# Editing a minibinder against an Austwickia GIY-YIG nuclease family protein

The target is a GIY-YIG nuclease family protein from Austwickia.

Target sequence: MTGHVGEHPYRGFTPRAGIYSITCQRTGKTYVGCTDHLVGAMNGHRFKLANGMHPNRVMQADYDAYGDTAFDYSIHDEIAAEEYADTSIADLDALRDLWVDQLGLDEGRTY

Starting binder: SEEEEEEKEELIRVAFYFLGYYNAAEELLEEIIEEIKAAGSITEEHEKRLEKLRKNFRKAVRNLLSELAELAKGKSPAVQELYEEIKEEYEKYL

Structure prediction before any mutation:
């Protein structure tokens, strides 16, 4: 449901896909996500947290307790613009799983 | 020029923040609608959440337009024209 990308006045721009993480510095918990639109996904998380309506209830509780400044957003992998059309969601999911392993996350440290 | 193209690309990159805000707001609106359907009527709590969502989305759009205006400030006519096109489109949501 990203039907607005093709309607923007900047038709030559290709969104960056990739793997990102969101870490609460106070609790040490990390969310790892993959997306075909990195900037949109991360801004979307911020917006949902600020509204008090984030679907990850543990993340929302940490946001309510510690505020936005406790959360660190990082990009781990970006898909080059020229490779974007060939990237599937399954490929992104596999890359996300590799980053979960690379970051050493277990159930107690993930959102 | 190369500098002009880089400035236009930066403007476009920042403008894409709108898509993140729009998609997130749409998701939250859909969740509230489903709660209204499950409750069988709109409650005062639903109304408060809808108003907060609308207010927060408009605030995000206004902040984004301010950032875009600052990026275009003092740039070539082509960069300023791109900003005005984006502004005209996004103001429809205010």

All structures and changes in binding described here are predicted, not measured.

## Round 1: F18N

F18, in the binder's first helix, has no steady contact with the target. Prediction places F18N below the reference, which is the best design so far and here the starting sequence. N18 makes no steady contact either, so contacts do not explain the loss; asparagine may simply suit a helix less well. The edit is dropped.

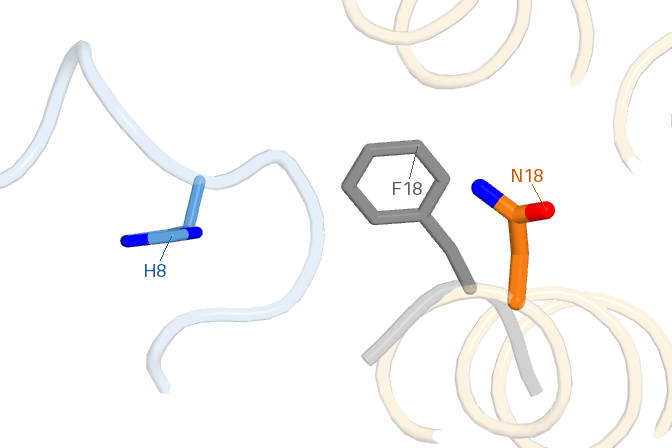
F18N near target H8, with the old side chain gray, the new one orange and the target blue. These views use one predicted model apiece and draw its polar contacts as dashes; some don't hold up in repeat predictions, and the text doesn't count them.

## Round 2: I12F, R13K and G20S

In helix 1, I12 rests on target Y10 and F13, while R13 grazes target F13 and G20 grazes target G40 and G44. With these edits, predicted binding gets worse. F12 trades target F13 for P9, K13 settles on target F13, and S20 meets target G40 and hydrogen-bonds to N43. Binder Y17 loses its packing against that asparagine, so the new contacts may displace better ones. The reference stands.

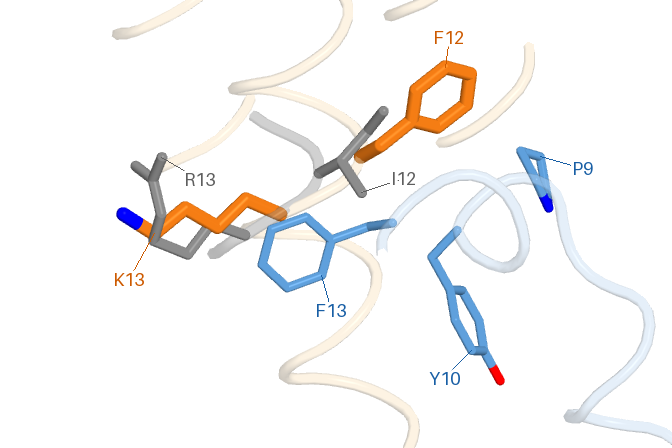
I12F and R13K with target P9, Y10 and F13.

## Round 3: Y21A, E27Q and N56L

Y21 lies against target N43 and F47, and E27 forms a salt bridge with target K48. N56, in helix 2, touches target F47 and hydrogen-bonds to N51. The modeled complex suggests that these edits greatly loosen binding. A21 retains only target F47, Q27 replaces the salt bridge with a hydrogen bond, and L56 keeps its packing without the bond. Weakening several interactions at once probably adds up, and the set is discarded.

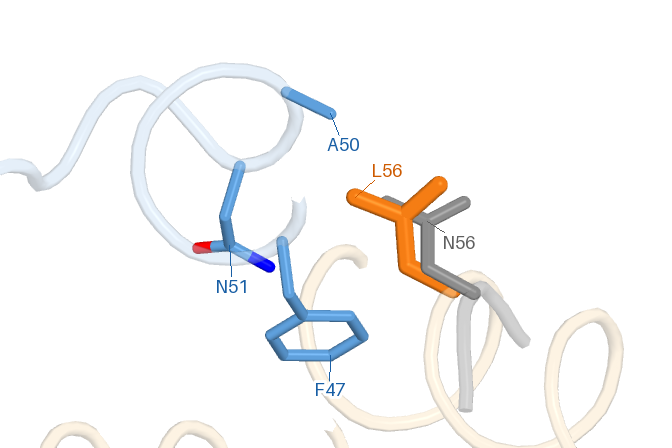
N56L with target F47, A50 and N51.

## Round 4: A24I

A24, in helix 1, sits against the target helix at G44, F47 and K48. If you make A24I, predicted binding goes down. I24 touches the same residues, but the binder shifts. Target glycine lets a neighboring helix approach closely, and a branched side chain probably obstructs that approach. Alanine stays.

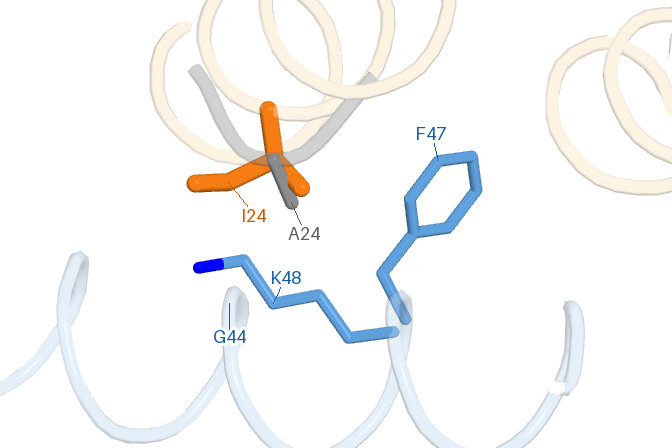
A24I with target G44, F47 and K48.

## Round 5: Y21W, E26D and N56F

Y21 and N56 both touch target F47, while E26 has no steady partner. The variant is predicted to be a far weaker binder than the reference. It cannot be placed reliably on the target, so its contacts are unknown, although two larger rings might crowd target F47. No edit is kept.

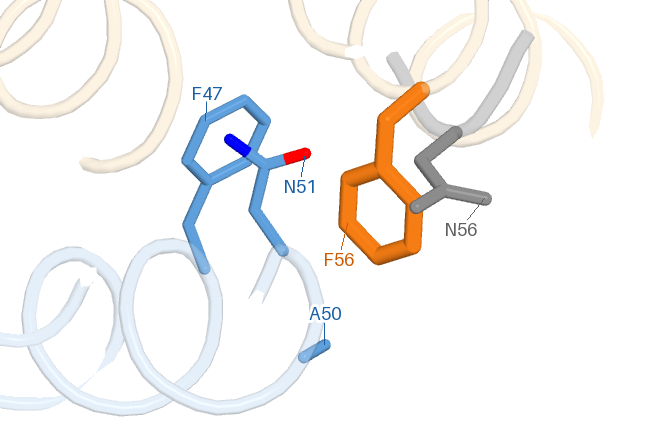
N56F with target F47, A50 and N51.

## Round 6: E10D and I12E

Early in helix 1, E10 has no steady target contact and I12 lies on target Y10 and F13. With both edits in place, predicted binding is stronger than for the reference. D10 remains unengaged, and E12 only brushes target P9. The binder repositions, however: Y17 reaches target F13, and both its backbone and Y21 hydrogen-bond to target N43. The gain may come from this new seating, though neither edit can be credited alone. Both enter the reference.

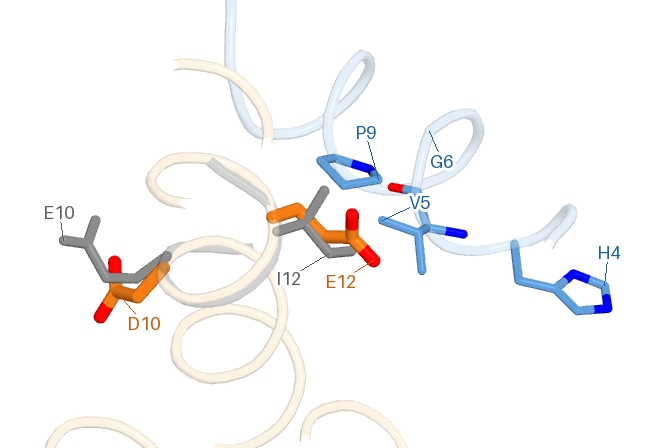
I12E and E10D with target H4, V5, G6 and P9, the old binder laid onto the new pose.

## Round 7: R13S and F57D

R13 now leans on target F13, and F57, in helix 2, on target F47. Prediction places this pair of edits below the reference. The binder shifts, and both new side chains only skim those rings. Reduced cover for the aromatics, together with a charge beside one, could explain the loss. Both edits are dropped.

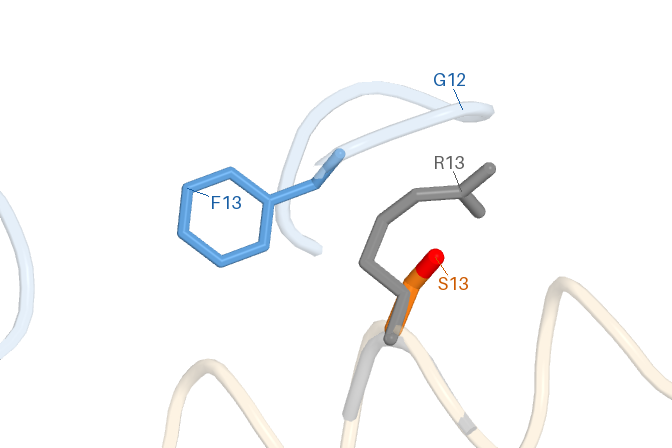
R13S with target G12 and F13, the old binder laid onto the new pose.

## Round 8: E9L and Y17M

E9 touches target G12, while Y17 spans target F13, H37 and V39. Here, predicted binding gets much worse. L9 and M17 make only glancing contacts, and binder Y21 loses its hydrogen bond to target N43. Helix 1 appears less well seated, and the reference is retained.

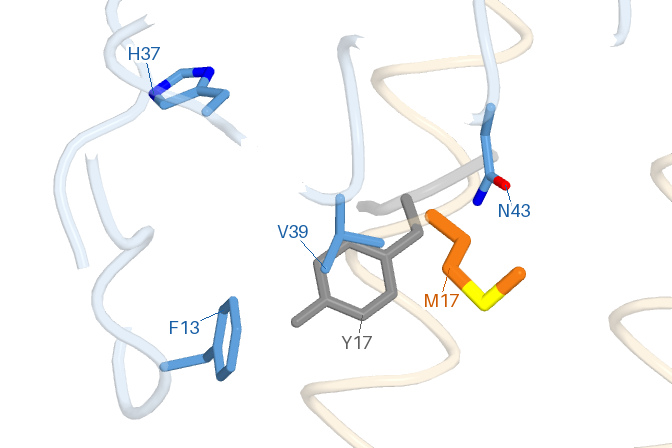
Y17M with target F13, H37, V39 and N43.

## Round 9: E12D and A24K

E12 brushes target P9, and A24 nestles against target G44, F47 and K48. Modeling suggests that the two edits sharply loosen binding. No dependable arrangement of the complex emerges. Crowding by lysine would agree with A24I, but E12D may contribute too. Neither is carried forward.

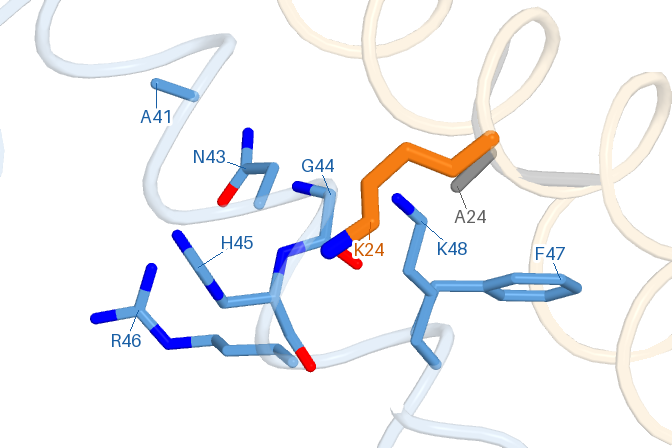
A24K laid onto the earlier design's pose, with target residues including G44, F47 and K48.

## Round 10: Y17D

Y17 contacts target F13, H37 and V39, and its backbone bonds to target N43. If you make Y17D, predicted binding goes up. D17 gives up target F13, keeps the V39 and N43 interactions, and hydrogen-bonds to H37. A short carboxylate seems to suit this partly polar site better than a large ring. This variant becomes the reference.

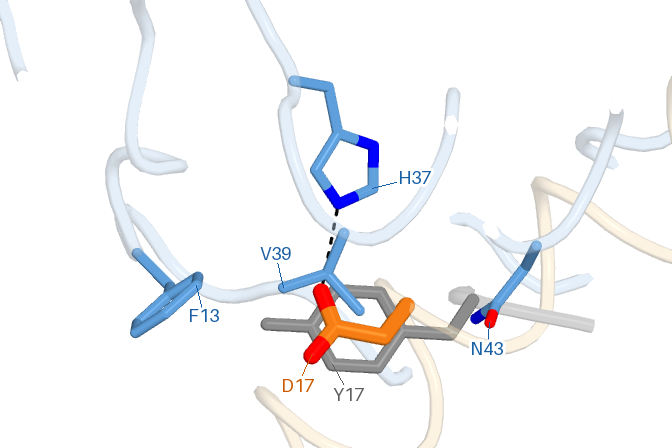
Y17D with target F13, H37, V39 and N43.

## Round 11: Y21K

Y21 lies against target N43 and F47 and hydrogen-bonds to the former. The Y21K variant is predicted to bind about as well as the reference. K21 loses the bond but touches both residues, suggesting that lysine's long carbon chain can stand in for the ring. With no clear gain, tyrosine stays.

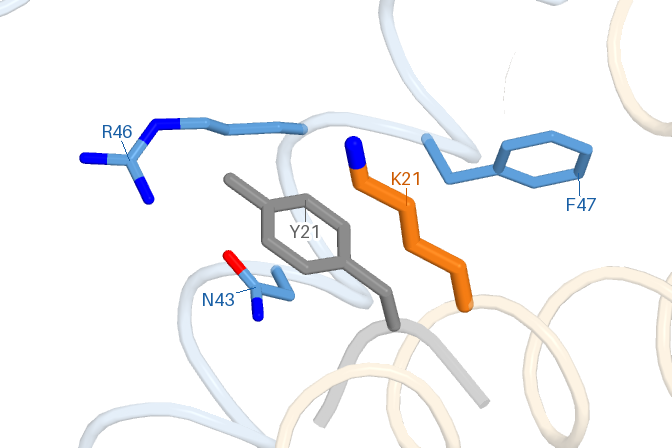
Y21K with target N43, R46 and F47.

## Round 12: F16W, D17E and L28H

F16 touches target Y10, P15 and H37, D17 bonds to that histidine, and L28 covers target F47, K48, N51 and M53. With these edits in place, predicted binding is far weaker. W16 gains hydrogen bonds to target H37 as E17 loses its own, and H28 retains only target M53. Lost nonpolar packing at position 28 is a plausible cause, though not an isolated one. The set is discarded.

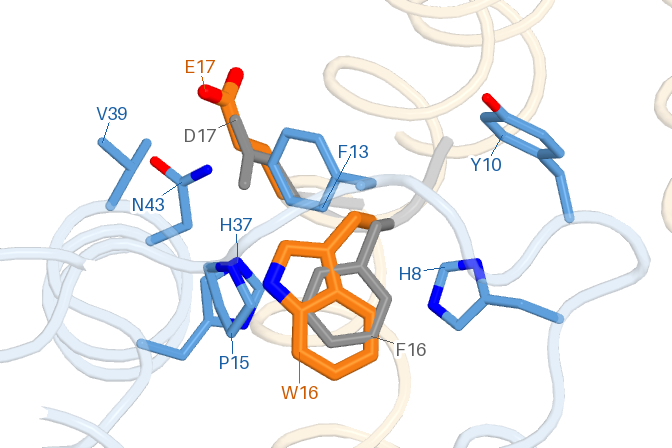
F16W and D17E with target residues including F13, P15, H37 and V39.

## Round 13: R13T, D17A and E27M

R13 rests on target F13, D17 bonds to target H37, and E27 pairs with target K48. Prediction places the combination below the reference. T13 keeps its contact, but A17 loses the histidine bond and M27 meets the lysine without a complementary charge. The missing polar interactions may account for the decline. The reference stands.

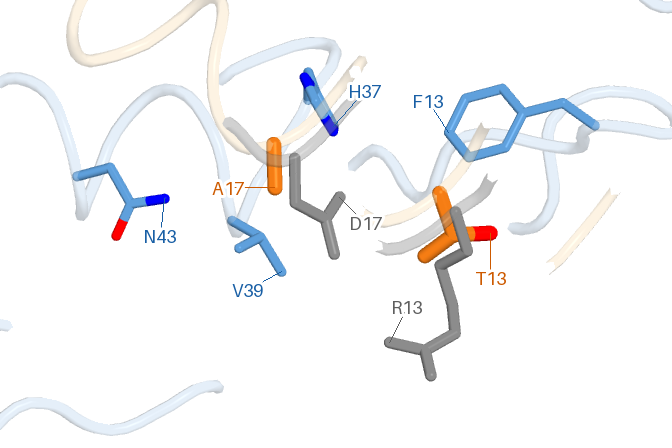
D17A and R13T with target F13, H37, V39 and N43.

## Round 14: E9G, F16S and E26K

E9 now lacks a steady partner, F16 lies on target Y10, P15 and H37, and E26 grazes target G3. With this combination, predicted binding gets better. S16 touches target Y10 and F13 and bonds to H37 through both backbone and side chain, replacing binder D17 as that histidine's partner. G9 and K26 make little or no contact.

As the binder shifts, A15 and L19 reach target Y10, and E85 in helix 3 forms a salt bridge with target R11. The small serine may permit this fit, but its share is not isolated. All three edits enter the reference.

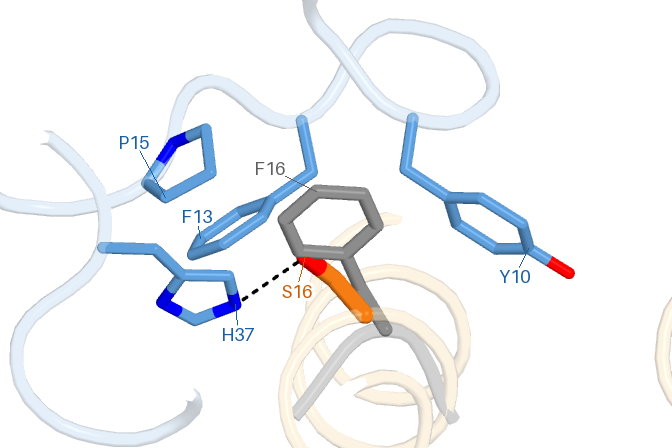
F16S with target Y10, F13, P15 and H37.

## Round 15: D17L

D17 still touches target V39 and bonds through its backbone to target N43. The modeled complex suggests that D17L greatly loosens binding. L17 preserves both interactions, but neighboring S16 loses target Y10 and its bonds to H37. The bulkier, nonpolar residue probably disturbs its neighbor's fit. Aspartate stays.

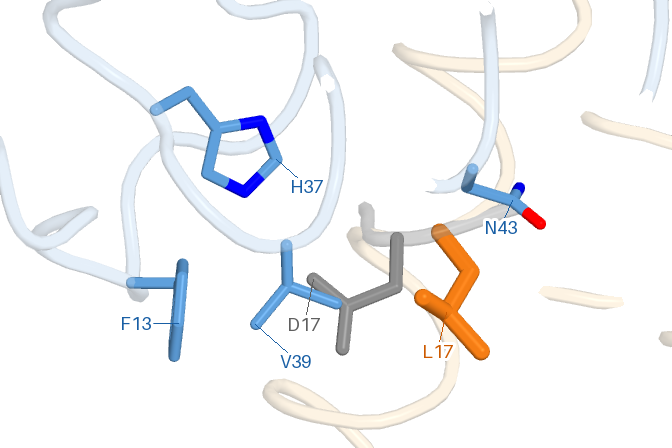
D17L with target F13, H37, V39 and N43.

## Round 16: R13Q, L82I and E89S

R13 rests on target F13; in helix 3, L82 grazes target R11 and E89 forms a salt bridge with it. If you make these edits, predicted binding falls steeply. Q13 and I82 make only faint contacts, and S89 meets target P9. The binder shifts, with A15 and S16 losing target Y10. Losing the salt bridge and the arginine packing may unsettle the hold on this loop. No edit is kept.

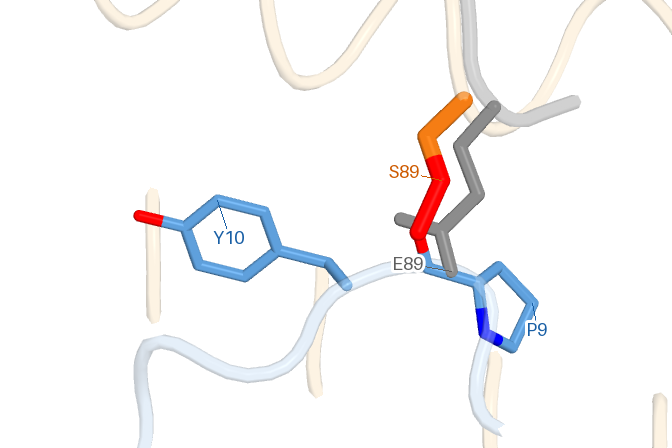
E89S with target P9 and Y10, the old binder laid onto the new pose.

## Round 17: E12Q and G20D

E12 now lies against target R11, and G20 skims target G40, N43 and G44. The variant is predicted to be a much weaker binder than the reference. Q12 moves to target Y10, while D20 bonds to target H37 and binder S16 loses its bonds there. The aspartate may compete for the histidine or crowd the target helix. Both edits are dropped.

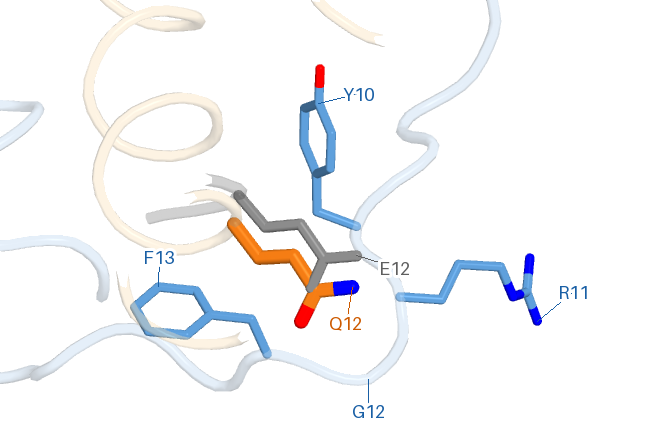
E12Q with target Y10, R11, G12 and F13.

## Round 18: S16P, Y21L and L28F

S16 bonds to target H37, Y21 bonds to target N43, and L28 covers the patch around target F47 and M53. With these edits in place, predicted binding is far weaker. The binder's placement is too uncertain to assign contacts. Proline lacks serine's hydroxyl and backbone NH and may distort helix 1, but the other edits could also matter. The reference stands.

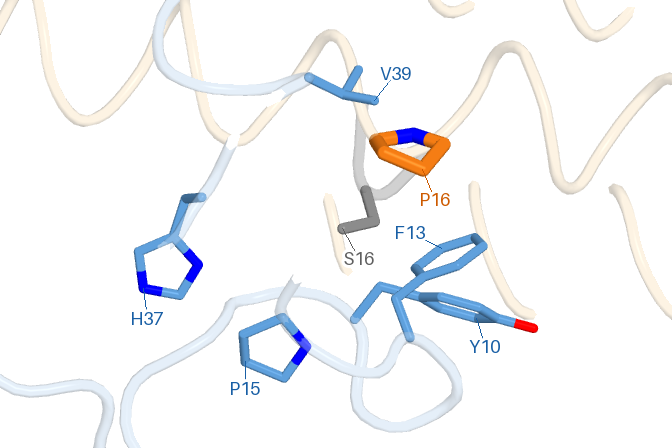
S16P with target Y10, F13, P15, H37 and V39.

## Round 19: E12W and E89W

Both glutamates engage target R11, E12 through packing and E89 through a salt bridge. Prediction places the double edit below the reference. W12 lies on target Y10 and F13, W89 finds no steady partner, and binder S16 loses its bonds to target H37. The added aromatic contact apparently fails to repay the polar losses, and neither edit is kept.

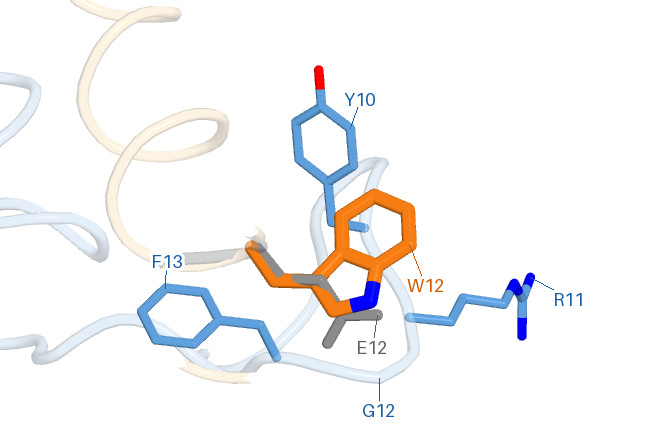
E12W with target Y10, R11, G12 and F13.

## The design with E9G, E10D, I12E, F16S, Y17D and E26K

The best design is the reference from round 14. It is predicted to bind far better than the start, and its interface is modeled with confidence.

Final binder: SEEEEEEKGDLERVASDFLGYYNAAKELLEEIIEEIKAAGSITEEHEKRLEKLRKNFRKAVRNLLSELAELAKGKSPAVQELYEEIKEEYEKYL

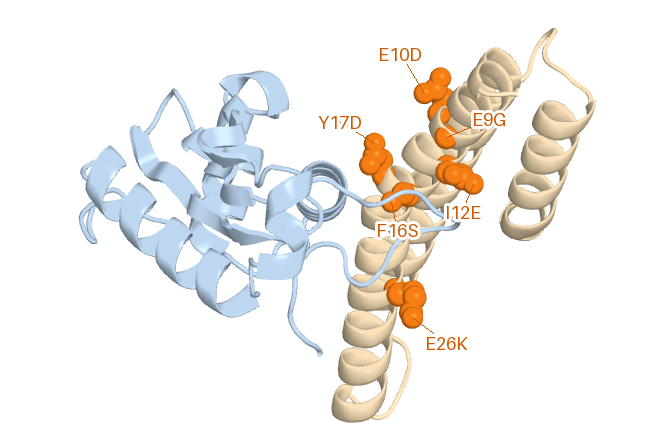
The final complex, with the target pale blue, the binder pale orange and side chains that differ from the start as orange spheres.

## What this target wants

The predictions favor a binder whose first helix carries most of the interface. Near target H37, V39 and N43, they favor short polar side chains, S16 and D17. The evidence is clearest at position 17, where single edits put aspartate ahead of both tyrosine and leucine.

Against the target helix, the favored design keeps G20 and A24 small and surrounds target F47 with nonpolar A25, L28, L53 and F57. Position 21 accepts tyrosine or lysine, both long enough to reach target N43 and F47. Binder N56 bonds to target N51, E27 pairs with target K48, R13 covers target F13, and E12, E85 and E89 gather around target R11. Most of these preferences rest on modeled contacts or combined edits and are therefore less certain.

The predictions argue against bulk at position 24 and large nonpolar residues at 17. More tentatively, they disfavor enlarging G20, making 28 or 57 polar, removing the salt bridges, or adding contacts at the expense of the bonds between binder S16 and target H37.